A phenylalanine on a helix of the target, a DUF4754 domain-containing protein from Enterobacterales, lay in the middle of the site covered by a designed 118-residue nanobody (VHH). All structures and binding effects described here were computed, and none of the binders was made or tested.

Target sequence: MSTLFIEAFNALLQRYHFAVSGGFTREEQARFTLQKGLESAVVVAYSCEDTDSAVELQKHVKELIDGNAIPQPI

Starting nanobody: EVKLVESGGGLVQPGGSLRLSCAASGFTISSYYMGWYRQTPGKQRDLVADINTRGSTYYGDSVKGRFTISRDNTKNTVYLQMNSLKPEDTAVYYCAALNSRDYSKVYWGQGTQVTVSS

Predicted complex (target, then binder):
């Protein structure tokens, strides 16, 4: 992924972890928020013609929809 | 021992300003994401602002344009400048820290009360 989308990805993960820490947000709600943020990043990546970043982000979106583990920061 | 201590809360009239401070000890904030959250009784905590290790900021929609997060790595402290305060800003404000290279643990302060009332 290009640097712009790496930073966006890591920022979305940071917000997920803040949201679930201390029990302030249910994990399912925080997961859905993360999914929607990544979906928006996919749209932006395609609009920038950064297809490689868009495809990589879309893989993470699919993993979240499938209920798999939260990805690690890059 | 990692510790975050918020200060600067209090009672202020609508339209007023406050500056919150979050002093960190037991670690250096330079490699940490820092943030402010707030909680109203009976509600979940809301994101107010966060700031990454490079100084890039993000704000919740309800505070954008009125609040400013900043960091001073030499004082190991994060600030929240709160302008044009409204009764809706009344909450306990919490400081949070996350290591930018290890997302396994979030550290929280104990909170500082902000009350906006005429």
């Amino acid at each position: 992924m290009s640097t712009l989308f790496i930073e966006a990805f890591n920022a979305l993960l940071q917000r997920y972890h803040f949201a679930v820490s201390g029990g302030f947000t249910r994990e399912e709600q925080a997961r859905f928020t993360l999914q929607k943020g990544l979906e928006s990043a996919v749209v932006v990546a395609y609009s920038c013609e950064d297809t490689d970043s868009a495809v990589e982000l879309q893989k993470h979106v699919k993993e979240l929809i499938d209920g798999n583990a939260i990805p690690q920061p890059i | 021992e990692v510790k975050l201590v918020e200060s600067g809360g209090g009672l202020v009239q609508p339209g007023g300003s406050l500056r919150l401070s979050c002093a960190a000890s037991g670690f250096t904030i330079s490699s940490y994401y820092m943030g402010w959250y707030r909680q109203t009784p009976g509600k979940q905590r809301d994101l107010v602002a966060d700031i990454n290790t490079r100084g890039s900021t993000y704000y919740g929609d309800s505070v954008k344009g009125r609040f400013t997060i900043s960091r001073d790595n030499t004082k190991n402290t994060v600030y929240l400048q709160m302008n044009s305060l409204k009764p809706e800003d009344t909450a306990v404000y919490y400081c949070a820290a996350l290591n930018s290279r290890d997302y396994s643990k979030v550290y929280w302060g104990q909170g500082t009360q902000v009350t906006v009332s005429s």

Residues are numbered sequentially along each chain, not by an antibody scheme. In the starting model, that phenylalanine, target F18, was surrounded by binder Y37, A96, L98 and V106. To one side, the binder's framework met target S21 and the loop residue F24. To the other, its CDR loops faced a polar stretch of helix bearing target E7, N10, Q14 and R15. Each mutation was made on the best design so far, the current lead, and compared with it.

## Trial 1: Y33->R

The CDR1 mutation Y33->R ranked worse than the starting design and was not kept. The tyrosine had rested against target Q14, whereas the arginine variant could not be placed reliably on the target, so its contacts offered no explanation.

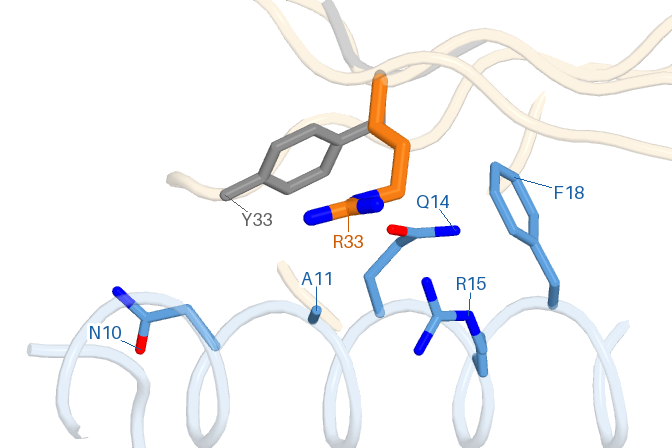
Y33->R overlaid on the earlier pose, with the old side chain in gray, the new one in orange, and target N10, A11, Q14, R15 and F18 in blue. These views use one predicted model apiece and draw its polar contacts as dashes; a bond that most other predictions lack is treated as absent in the text.

## Trial 2: Y33->Q

With Y33->Q, predicted affinity decreased, and the starting design remained the current lead. No dependable binding pose emerged. A flexible amide may have been a poor substitute for the flat ring that lay against target Q14.

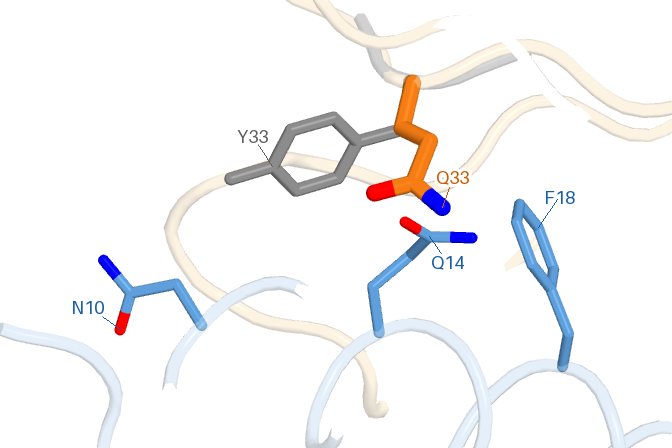
Y33->Q overlaid on the earlier pose, beside target N10, Q14 and F18.

## Trial 3: Y103->K

Y103->K, in CDR3, was expected to reduce affinity and was discarded. The tyrosine had hydrogen-bonded to the backbone of target N10 and contacted target L13, Q14, H17 and P73. The variant's placement was uncertain, plausibly because a slender, charged lysine could not cover the same broad patch.

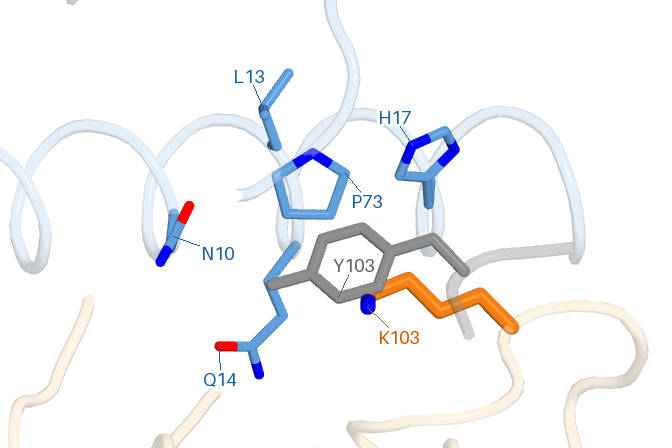
Y103->K with target N10, L13, Q14, H17 and P73.

## Trial 4: T53->V

T53->V, in CDR2, left the ranking about the same and was not adopted. Neither residue made a consistent contact with the target, which probably explained why exchanging a hydroxyl for a methyl mattered little. Elsewhere, binder Q44 lost its packing against target F24 at no evident cost.

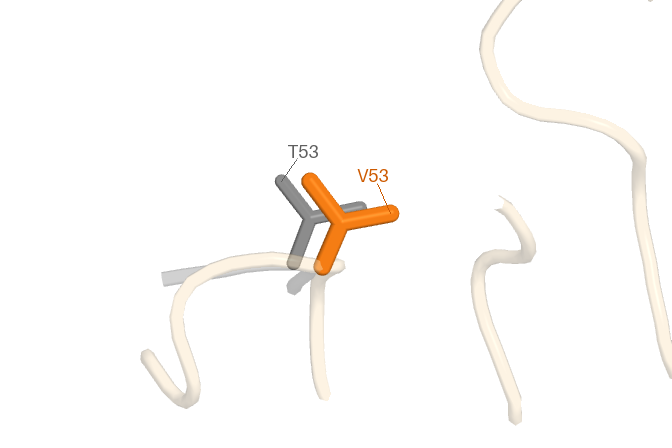
T53->V, with no target residue near enough to be shown.

## Trial 5: M34->F

Predicted affinity increased with M34->F, in CDR1, and this variant became the current lead. The methionine had no stable contact with the target, and the phenylalanine only grazed target F18, too little to explain the gain. This position usually points into the nanobody core, so the ring may have acted by adjusting or steadying the surrounding structure.

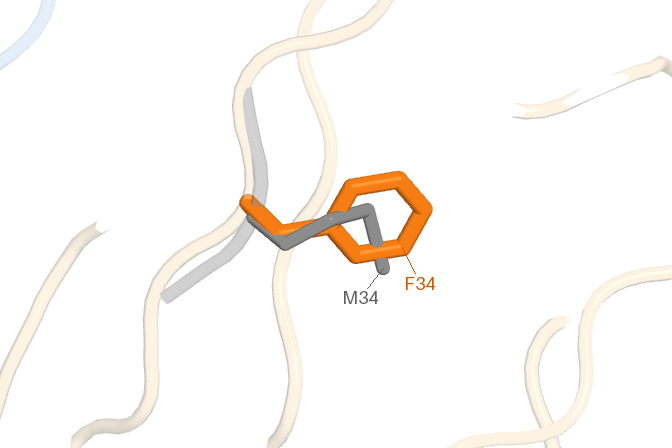
M34->F, with no target residue within drawing range.

## Trial 6: A97->L

A97->L, at the base of CDR3, ranked far worse and was dropped. The alanine had only brushed target F18, yet the leucine variant had no well-defined pose. Losing so slight a contact seemed an unlikely cause; the larger side chain may instead have crowded the binder's own loop.

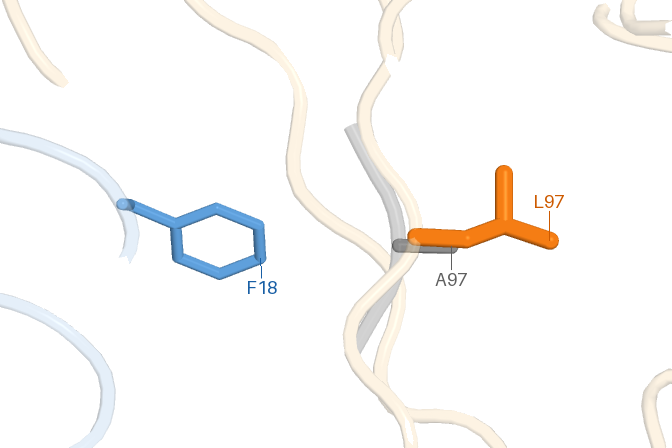
A97->L beside target F18.

## Trial 7: A96->L

The CDR3 mutation A96->L left predicted affinity essentially unchanged, so alanine stayed. Both side chains contacted target F18. Binder Y33 gained packing against F18, while binder Y37 formed a hydrogen bond to its backbone and reached target G22. These gains were apparently offset by losses: binder R45 left target F24, binder L98 left target Q14, and the backbone of binder Y103 no longer bonded to target H17.

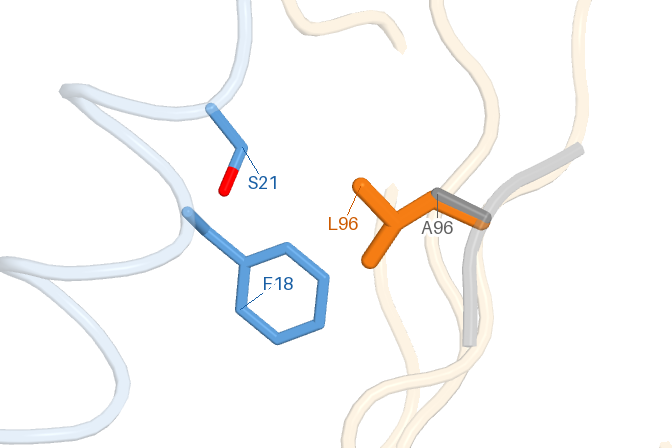
A96->L with target F18 and S21, the earlier binder superimposed on the new pose.

## Trial 8: Y58->F

Y58->F, in CDR2, ranked about level with the current lead and was not carried forward. Either ring lay against target R15, suggesting that the tyrosine hydroxyl contributed little there.

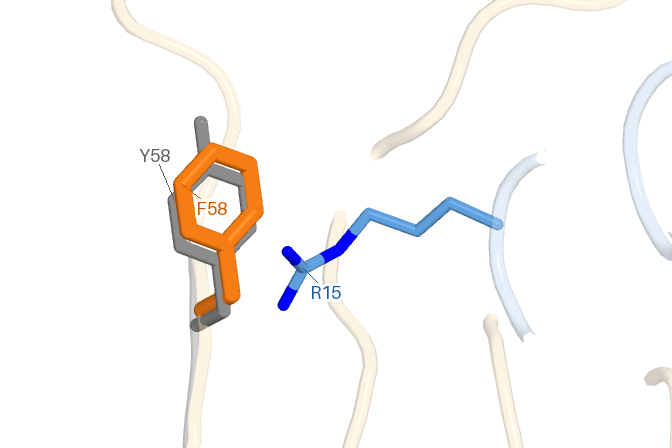
Y58->F beside target R15.

## Trial 9: A96->K

The modelled interface deteriorated with A96->K, which was rejected. Lysine kept the alanine's contact with target F18 and added hydrogen bonds to the backbones of target F18 and S21 and to the S21 side chain. However, the pose shifted. Binder Y33 and D50 came against target F18, but binder Q44 lost its hydrogen bond and packing with target F24, and binder R54 lost its salt bridge to target E7. Accommodating a long, charged side chain evidently cost more than the new bonds returned.

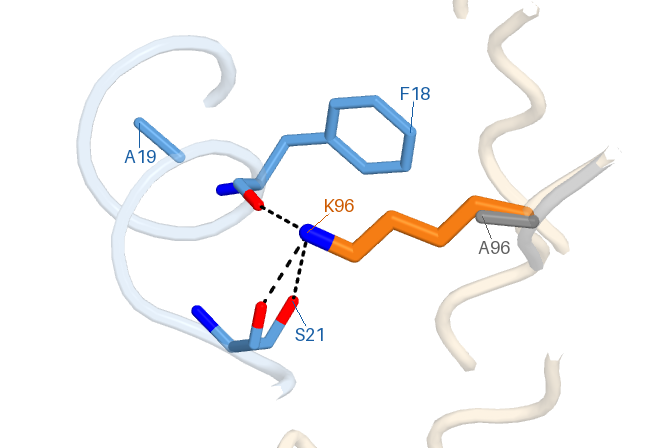
A96->K with target F18, A19 and S21, the earlier binder superimposed on the new pose.

## Trial 10: V106->S

V106->S, in CDR3, ranked worse, and valine was retained. It had nestled against target H17, F18 and S21, while the serine variant found no convincing position on the target. A small polar residue probably offered too little nonpolar surface to the two rings.

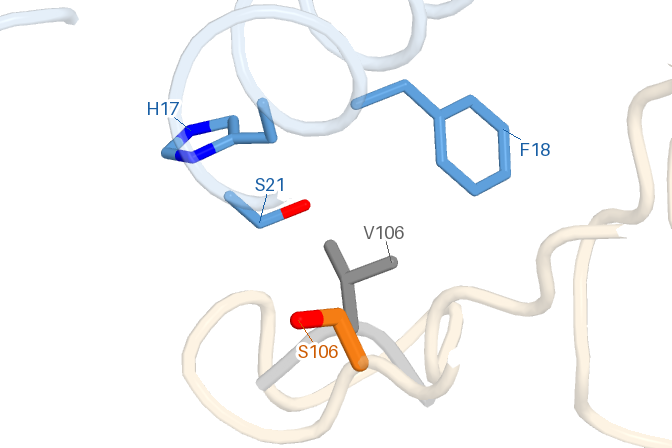
V106->S with target H17, F18 and S21.

## Trial 11: Y103->E

Predicted affinity decreased sharply with Y103->E, and the current lead stood. The tyrosine had spanned target L13, Q14, H17 and P73, bonding to the backbone of target N10 and, through its own backbone, to H17. Glutamate, like lysine, gave no reliable pose. Since both charges fared badly, loss of the tyrosine side chain was the likely common cause.

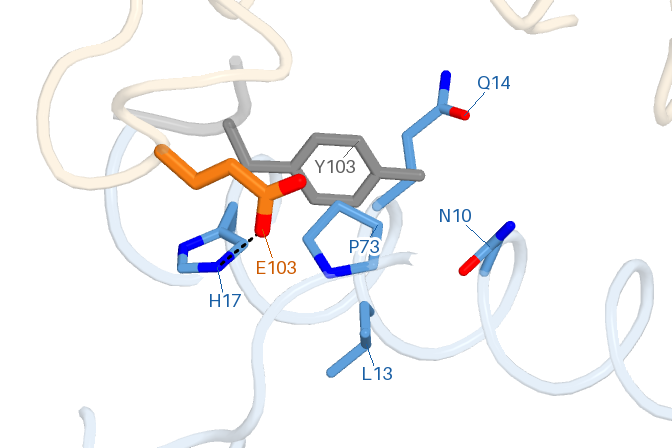
Y103->E among target N10, L13, Q14, H17 and P73.

## Trial 12: A96->W

A96->W was expected to reduce affinity greatly and was set aside. Alanine had fitted against target F18, but the complex could not be modelled with confidence once tryptophan replaced it. The space appeared to admit leucine, to take lysine only with a shift in pose, and to be too tight for a rigid indole.

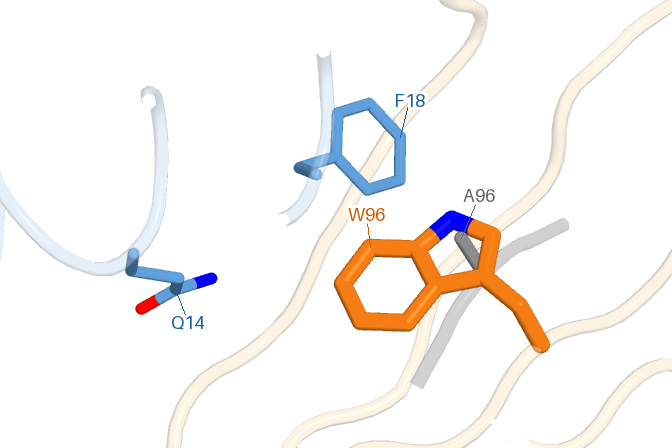
A96->W beside target Q14 and F18.

## Trial 13: Y33->R

Y33->R, now made on the binder carrying F34, ranked far better and became the current lead. Where tyrosine had simply leaned on target Q14, arginine hydrogen-bonded to it, lay against target N10 and formed a salt bridge with target E7. Its length and positive charge suited this polar, acidic stretch of helix. Binder R54 gave up its own salt bridge to E7, while binder N52 gained a hydrogen bond and packing there, and binder L47 met target R15.

The same mutation had ranked worse in trial 1, and the two backgrounds differed only by M34->F. The neighboring phenylalanine may therefore have helped position the arginine, although the contacts did not show how.

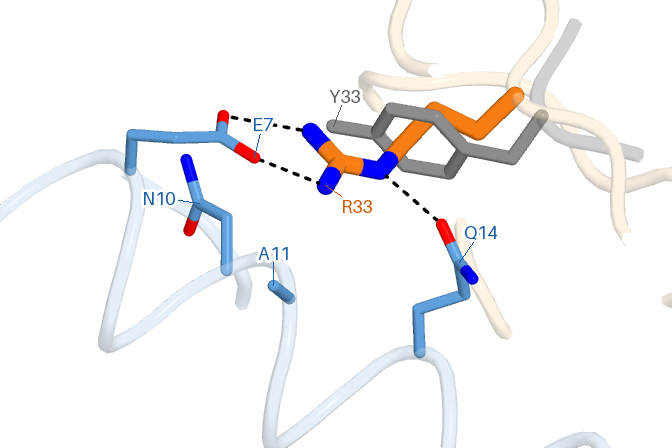
Y33->R with target E7, N10, A11 and Q14.

## Trial 14: L98->V

With L98->V, in CDR3, the modelled interface deteriorated markedly, and the mutation was not kept. Leucine had touched target Q14 and F18, whereas valine reached only F18. The hydrogen bonds from binder D50 to target Q14 and from the backbone of binder Y103 to target H17 also disappeared. The shorter side chain may have left the center of the interface underfilled.

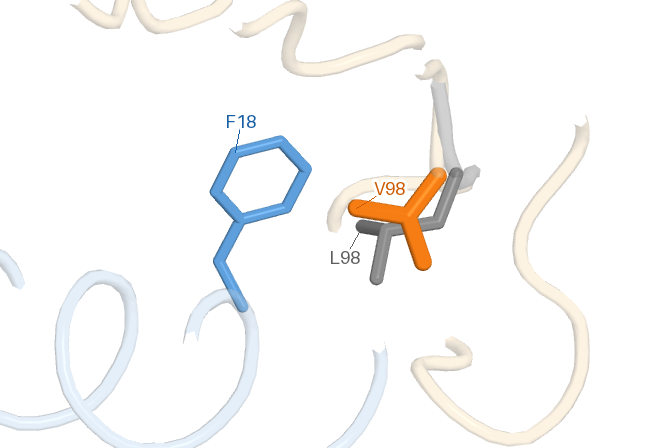
L98->V beside target F18, the earlier binder superimposed on the new pose.

## Trial 15: L98->I

L98->I was expected to enhance affinity and was incorporated into the current lead. Isoleucine stayed against target F18 and traded contact with target Q14 for H17, while the backbone of binder Y103 gained a hydrogen bond to target Q72. Valine is also beta-branched and had also lost Q14, so the opposite outcomes probably reflected isoleucine's extra carbon and its reach toward H17.

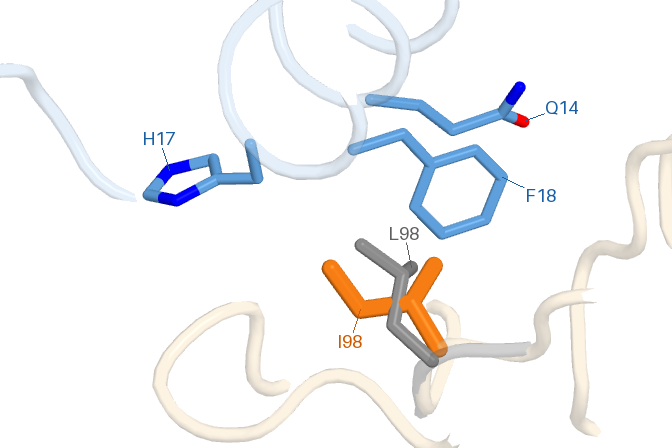
L98->I with target Q14, H17 and F18.

## Trial 16: Y58->S

Y58->S made no appreciable difference to predicted affinity, and tyrosine remained. Serine hydrogen-bonded to target R15 where the ring had packed against it, and one interaction may have compensated for the other.

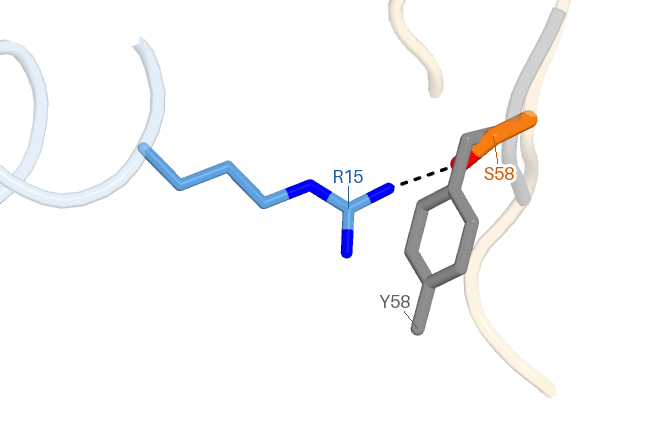
Y58->S next to target R15.

## Trial 17: D50->W

The CDR2 mutation D50->W ranked far worse and was discarded. Aspartate had formed a salt bridge with target R15 and both bonded to and packed against target Q14. Tryptophan contacted only target A11. Packing was also lost between binder R33 and target N10, binder N52 and target E7, and binder Y58 and target R15. Beyond removing a complementary charge, the bulky ring seemed to disturb its neighbors.

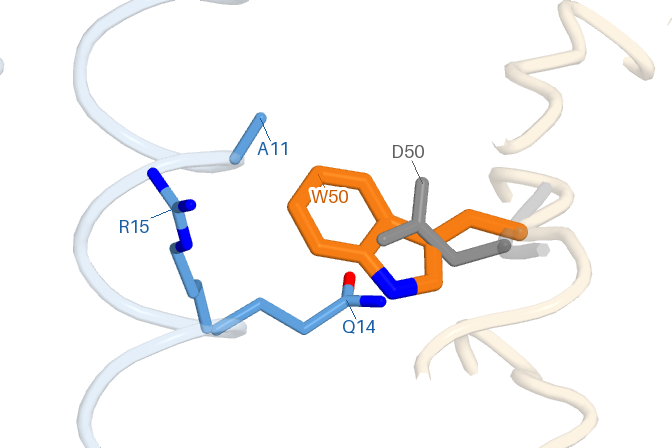
D50->W with target A11, Q14 and R15.

## Trial 18: Y58->N

After Y58->N, the ranking hardly moved, and the current lead was retained. Unlike tyrosine, asparagine made only marginal contact with target R15. Together with the phenylalanine and serine results, this suggested that the interface depended little on binder position 58.

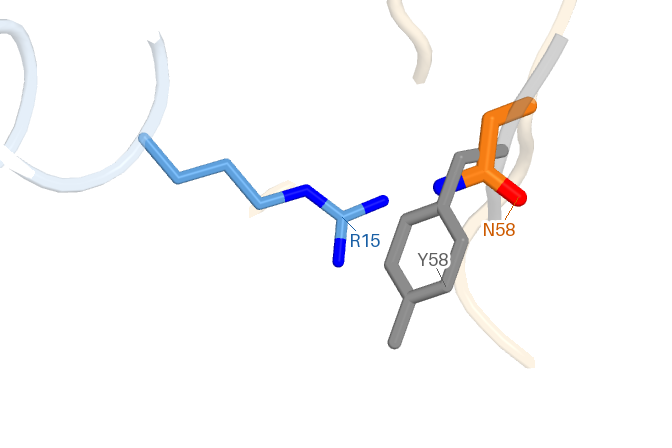
Y58->N near target R15.

## Trial 19: Y103->F

Predicted affinity decreased steeply with Y103->F, which was not adopted. The ring still covered target L13, Q14, H17 and P73, and the backbone bond to H17 survived. However, the hydrogen bond and packing with target N10 were lost, as was the backbone bond to target Q72. Binder D50 also stopped hydrogen-bonding to target Q14, and binder N52 no longer packed against target E7. Because only the hydroxyl had been removed, its bond to the N10 backbone probably anchored this wider network.

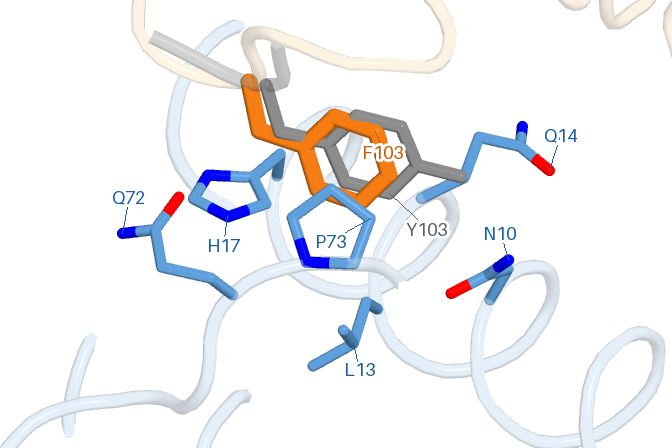
Y103->F with target N10, L13, Q14, H17, Q72 and P73.

## The resulting design and the target's preferences

The best design overall was Y33->R/M34->F/L98->I, obtained in trial 15. It ranked far better than the starting nanobody, and its interface was predicted with confidence.

Final nanobody: EVKLVESGGGLVQPGGSLRLSCAASGFTISSYRFGWYRQTPGKQRDLVADINTRGSTYYGDSVKGRFTISRDNTKNTVYLQMNSLKPEDTAVYYCAAINSRDYSKVYWGQGTQVTVSS

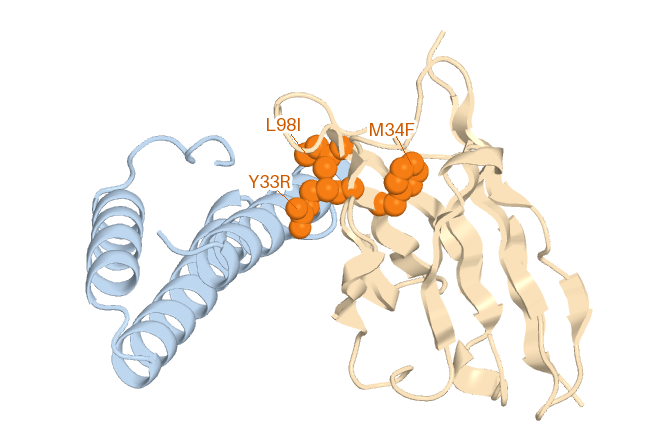
The final complex, with the target in pale blue, the binder in pale orange and the side chains of Y33->R/M34->F/L98->I as orange spheres.

Around target H17 and F18, the predictions favored closely fitted nonpolar side chains on the binder: isoleucine at 98, valine at 106 and alanine at 96, where leucine was tolerated without benefit. Binder position 103 called for tyrosine, with its ring against the helix and its hydroxyl at the backbone of target N10. The binder's framework residues Y37, Q44, R45 and W108 covered target F24, but were never varied.

Along the polar stretch, the predictions favored complementary charges, with binder D50 facing target R15, binder R33 facing target E7, and both hydrogen-bonding to target Q14. The arginine helped only alongside binder F34, so the two are best carried together. Binder positions 53 and 58 were indifferent to the substitutions tried.

The binder changes to avoid, according to the predictions, were tryptophan at 50 or 96, lysine at 96, added bulk at 97, a shorter side chain at 98, a small polar one at 106, and replacement of Y103, even by phenylalanine.